# Nanobody design against a bacterial HPA2-related acetyltransferase

The target is a bacterial protein from the group of histone acetyltransferase HPA2 and related acetyltransferases.

Target sequence: MEIRIAVEQDITVLTKYDHHISKDELLNSIRLNRVYIGEMDGKFIGWLRFNLFWDNTPFMNMLFLLDDYRGSGFGKELVNYWEEKMKKLNHEVVMTSTASDEYAQHFYVKKGYQTVGGFNFLEAPYEIIMMKKL

Starting nanobody, numbered sequentially: QVQLAETGGGLVQPGGARTLSCAASESVLRLYAVGWYRQAPGKPRELVAEISAAGDTKYGDSLKGRFTISRDNAANTVNLQMNNLAPEDTALYYCNALRLRLLEKYDYWGQGTQVTVSS

All structures and binding effects here are computed predictions, not measurements.

Round 1. Changing D to Y at position 56, L to F at 100 and L to V at 103 is predicted to impair binding severely. In the parent sequence, D56 hydrogen-bonds to the backbone of target K23. In CDR3, L100 rests against target H20, W47, M62 and F64, and L103 against L63, L65, G75 and F107. The variant has no reliable placement, leaving the cause unresolved, and is dropped.

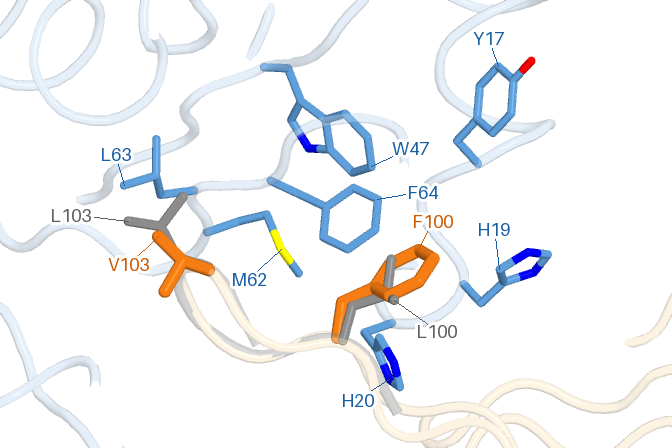
L to F at 100 and L to V at 103 near target H20, W47, L63 and F64, with old side chains gray, new ones orange and target residues blue. Here and below, any dashes link polar atoms that lie close in one sampled model; some don't hold up in repeat predictions, and the text doesn't count them.

Round 2. With S to Y at position 52 and L to P at 100, predicted affinity decreases sharply. S52 only grazes target H19, while the L100 backbone hydrogen-bonds to target H20. Proline restricts the backbone and cannot donate a hydrogen bond, which may matter, but no dependable complex emerges to check this. The parent sequence stays.

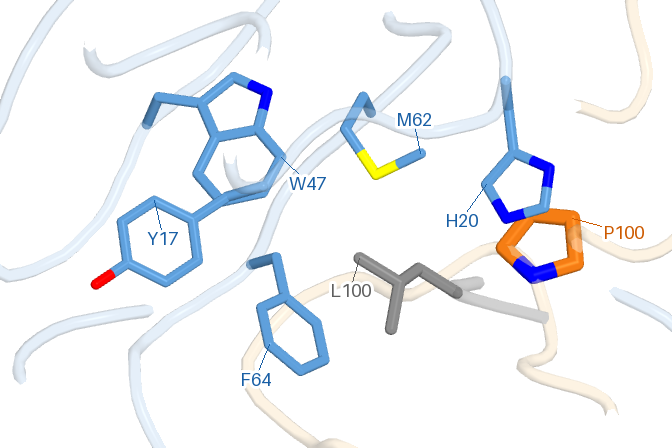
L to P at 100, overlaid on the parent's pose, beside target H20, W47, M62 and F64.

Round 3. L to F at position 102 plus Y to E at 106 comes out far behind in the prediction. L102 lies among target M60, M62, L63 and Y108, and Y106 hydrogen-bonds to target E102. A glutamate at 106 could repel that acid, though the variant's position is too uncertain to tell. Neither change is kept.

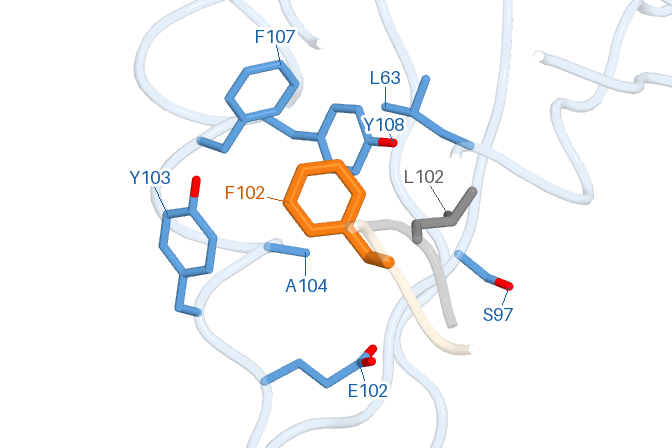
L to F at 102 among target L63, A104, F107 and Y108.

Round 4. For L to V at position 31 and Y to W at 106, the predicted effect is negative. In CDR1, the shorter valine loses leucine's contact with target F121 and only brushes H20 and A124. W106 still meets target E102 but lacks tyrosine's hydrogen bond. Either loss could contribute, and the parent sequence stands.

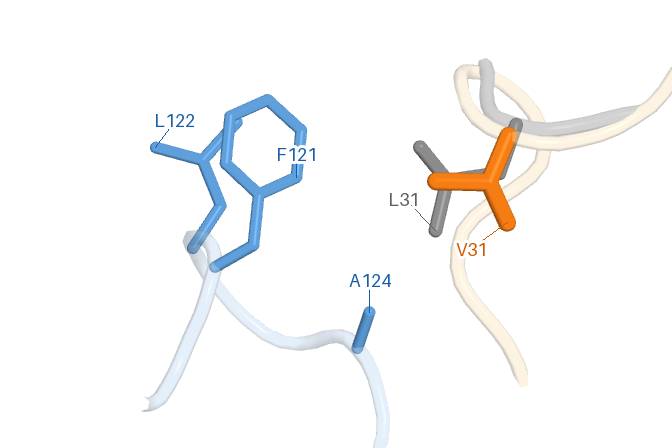
L to V at 31 near target F121, L122 and A124.

Round 5. Together, S to D at position 27, R to Y at 30 and L to F at 102 are predicted to destabilize the complex. Y30 adds a hydrogen bond to the target F121 backbone, but D27 presses an acid against target E123. F102 trades target M60 and M62 for A104, and binder E104 loses its bond to the A104 backbone. Charge repulsion is one plausible cost, and the set is discarded.

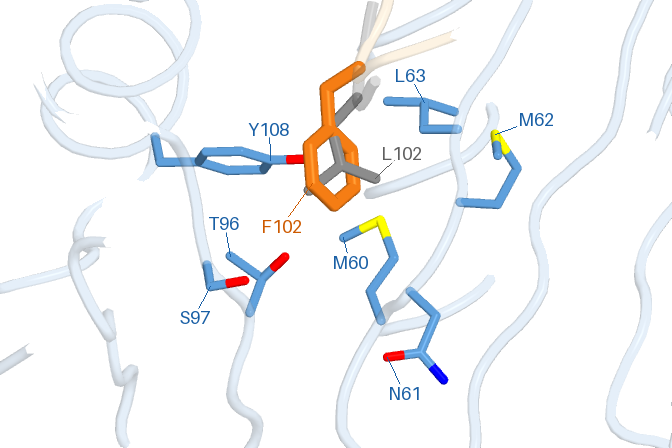
L to F at 102 beside target M60, M62, L63 and Y108.

Round 6. Predicted affinity falls steeply with L to Y at position 100, R to Y at 101 and K to V at 105. The parent's R101 forms salt bridges with target E102 and E127, and K105 forms one with target D67. Removing both charges while enlarging residue 100 may disrupt CDR3, but the variant settles into no credible pose and is set aside.

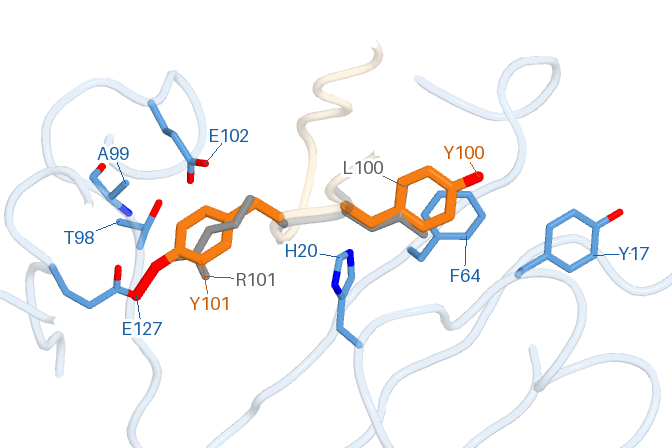
L to Y at 100 and R to Y at 101 near target H20, F64, E102 and E127.

Round 7. The pair L to M at position 31 and A to H at 54 comes out behind in the prediction. M31 keeps target F121 and adds A124. In CDR2, H54 keeps target I21 and S22 and bonds to the H20 backbone, while binder A53 loses its contact with H20. These mostly added contacts do not explain the result. The parent sequence continues.

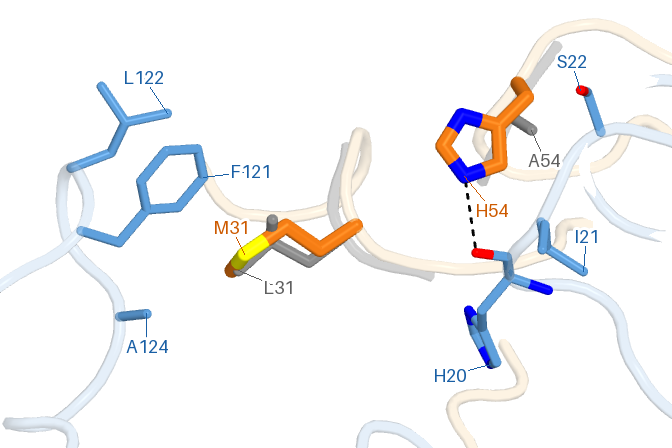
A to H at 54 and L to M at 31 near target H20, I21, S22 and F121.

Round 8. Changing R to N at position 99, L to S at 100 and L to G at 102 has a strongly negative predicted effect. R99 leans on target H20, and the leucines cover a largely hydrophobic surface around target M62. Smaller residues would probably leave it unfilled, although no trustworthy complex is available to show this. The changes are dropped.

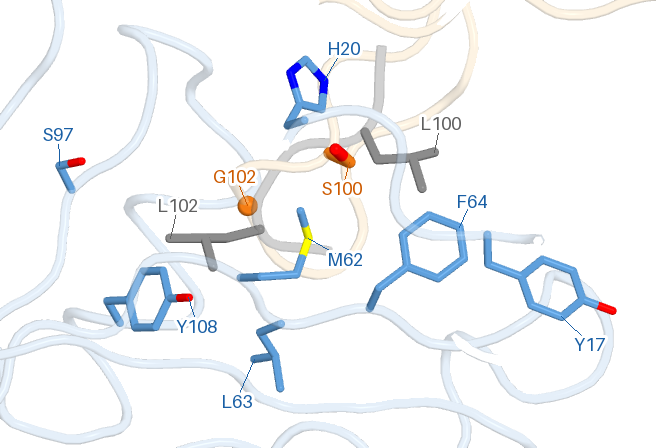
L to S at 100 and L to G at 102 near target M62, L63, F64 and Y108.

Round 9. R to Y at position 101 with K to R at 105 is predicted to destabilize the complex greatly. Arginine preserves the charge facing target D67, whereas tyrosine cannot make salt bridges to target E102 and E127. Position 101 is thus the likelier cause, but the variant cannot be placed reliably, and the parent sequence remains.

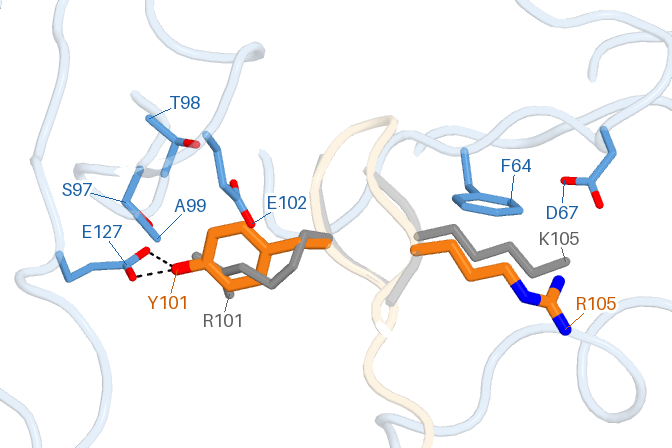
R to Y at 101 and K to R at 105 near target F64, D67, E102 and E127.

Round 10. The combination of V to R at position 28, A to Q at 53 and L to N at 98 is predicted to impair binding heavily. V28 touches target E123, L98 touches target H19, and A53 pairs backbone to backbone with H19. Glutamine might crowd that close approach, though the unresolved pose leaves this open. None is retained.

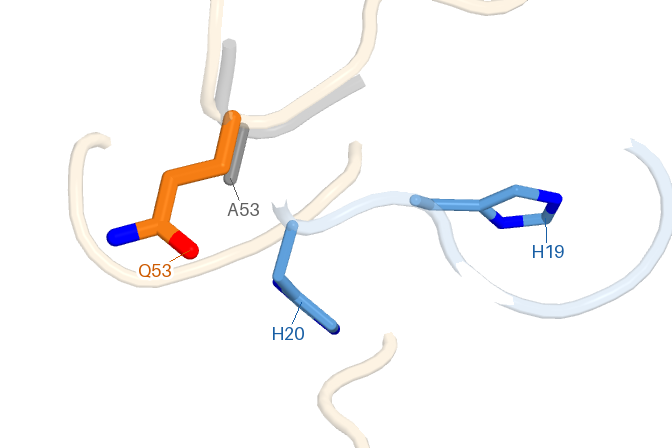
A to Q at 53 beside target H19 and H20.

Round 11. With A to G at position 54 and L to F at 102, predicted affinity increases. G54 merely skims target H19 through S22. F102 leaves target M60, M62 and Y108 for G75, A104 and F107, keeping L63 and gaining a backbone bond to R70. Binder L103 gains target Y103 and A104 but loses its backbone pairing with L63. The ring may suit this aromatic-lined surface, but rounds 3 and 5 suggest that any benefit depends on the accompanying changes. This becomes the parent sequence.

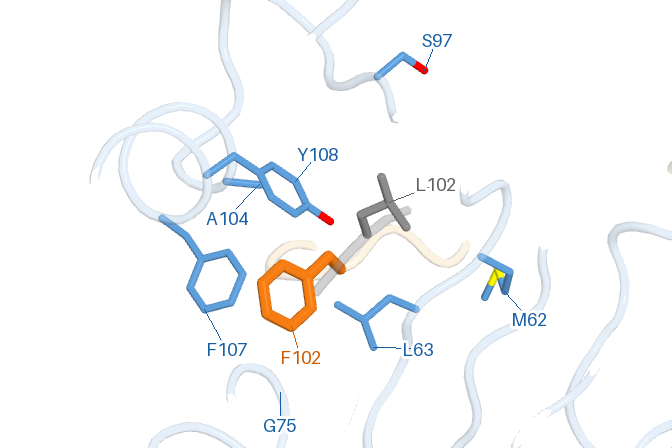
L to F at 102 among target L63, G75, A104 and F107.

Round 12. Changing V to F at position 28, F to L at 102 and L to F at 103 is predicted to impair binding. F28 meets the same target residues as valine, E123 and A124. L102 loses target G75, while F103 adds F107. Such modest differences give no clear explanation, and the round 11 parent stays.

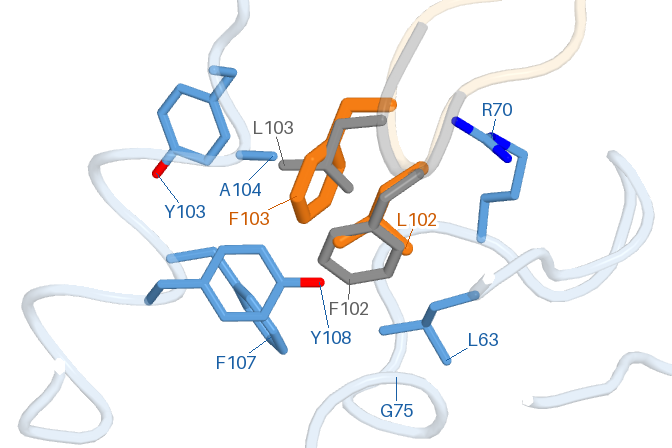
F to L at 102 and L to F at 103 near target L63, R70, Y103 and F107.

Round 13. The predicted effect of A to S at position 53, L to E at 103 and K to R at 105 is negative. S53 adds hydrogen bonds to target H19 and H20. E103 lies against target R70 but gives up leucine's backbone bond to it and its contacts with Y103 and A104. R105 loses the salt bridge to target D67. The set is not carried forward.

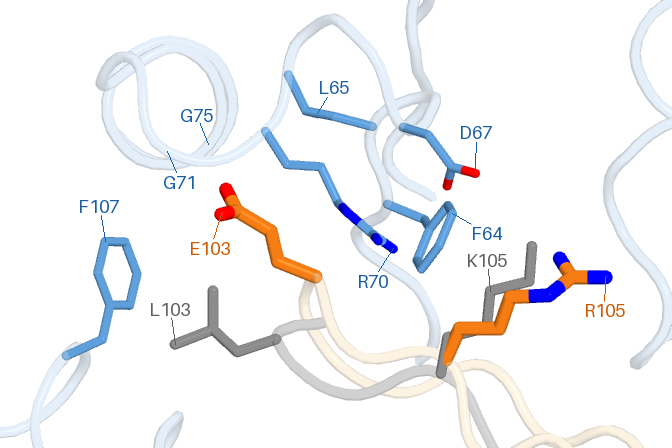
L to E at 103 and K to R at 105 near target F64, D67, R70 and F107.

Round 14. V to I at position 34, A to S at 53 and K to R at 105 together are predicted to stabilize the complex. Neither residue at 34 makes lasting target contact. S53 keeps the backbone pairing with target H19 and adds a hydrogen bond to H20, while R105 exchanges the target D67 salt bridge for contact with F64. Binder S25 and E26 gain bonds to target E123 as V28 withdraws. Round 13 shares two of these changes, suggesting that glutamate at 103 is costly there, although I34 could also help here. All three enter the parent sequence.

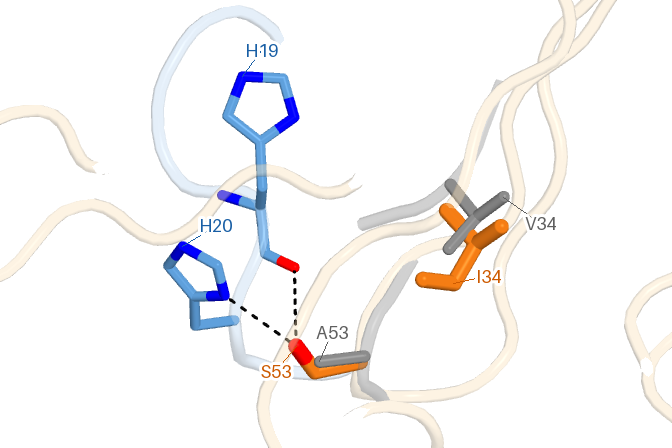
A to S at 53 and V to I at 34, with target H19 and H20.

Round 15. After E to Q at position 50 and R to P at 105, the design comes out far behind in the prediction. Q50 preserves the hydrogen bond to target H19, and P105 still touches target F64. However, binder F102 loses the backbone pairing with target L63 that it has in this parent, and R101 leaves target T98. Proline may distort CDR3, though its effect is not isolated. Both changes are discarded.

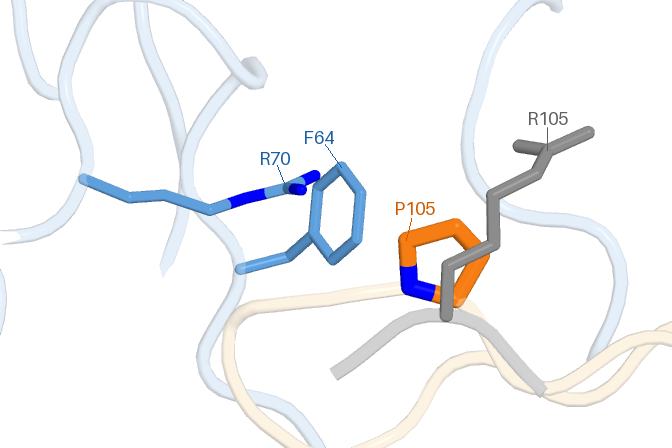
R to P at 105 beside target F64 and R70.

Round 16. Predicted affinity decreases with R to Y at position 101 and E to W at 104. Y101 hydrogen-bonds to the backbone of target S97, T98 and A99, but an ordinary hydrogen bond replaces the salt bridge to E127. W104 touches target Y103, as glutamate does, and binder F102 again loses its pairing with target L63. As in rounds 6 and 9, the missing charge may matter. The parent sequence is unchanged.

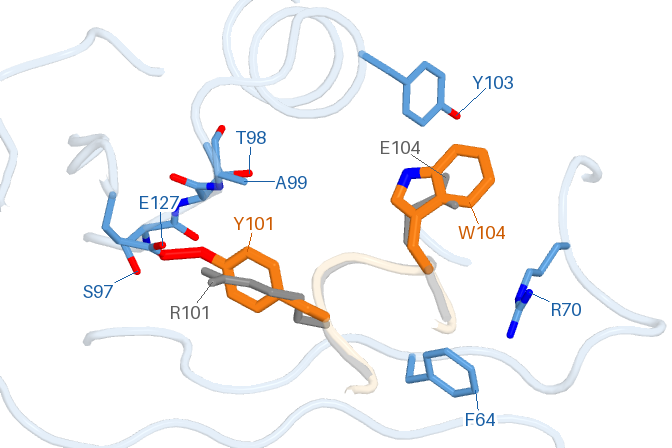
R to Y at 101 and E to W at 104 near target S97, T98, Y103 and E127.

The best design comes from round 14 and carries I34, S53, G54, F102 and R105. It comes out far ahead of the start in the prediction, with a confidently modelled interface.

Final sequence: QVQLAETGGGLVQPGGARTLSCAASESVLRLYAIGWYRQAPGKPRELVAEISSGGDTKYGDSLKGRFTISRDNAANTVNLQMNNLAPEDTALYYCNALRLRFLERYDYWGQGTQVTVSS

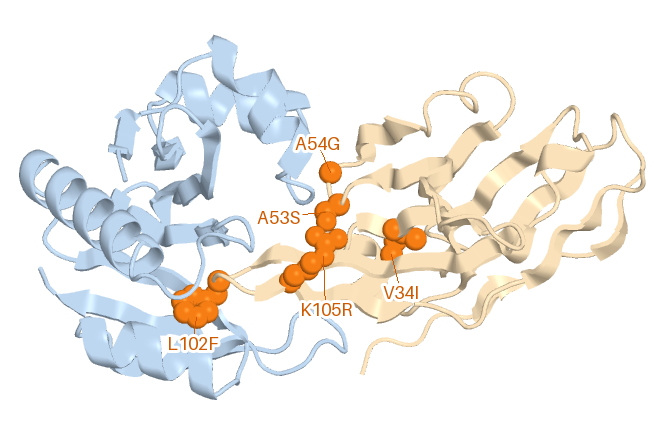
The final complex, with the target pale blue, the binder pale orange and side chains that differ from the start as orange spheres.

The predictions favor a hydrophobic CDR3 tip, with binder L100 against target H19, H20 and F64, F102 among L63, Y103, A104, F107 and Y108, and L103 against F64, L65 and G75. Both 102 and 103 pair with the target L63 backbone. Positive charge is favored at binder 101, facing target E127, while arginine at 105 can lie against F64 without a salt bridge. Around this core, the predictions favor small residues at binder 53 and 54 beside target H19 and H20, leucine at 31 against F121, serines at 25 and 27 bonding to E123, and tyrosine at 106 bonding to D101.

Designs fare worse in the predictions when they replace L100 or L103, put tyrosine at 101 or proline at 105, enlarge 53 to glutamine or 54 to histidine, or introduce acids at 27 or 106. Every round combines changes, so these preferences are inferences rather than isolated effects.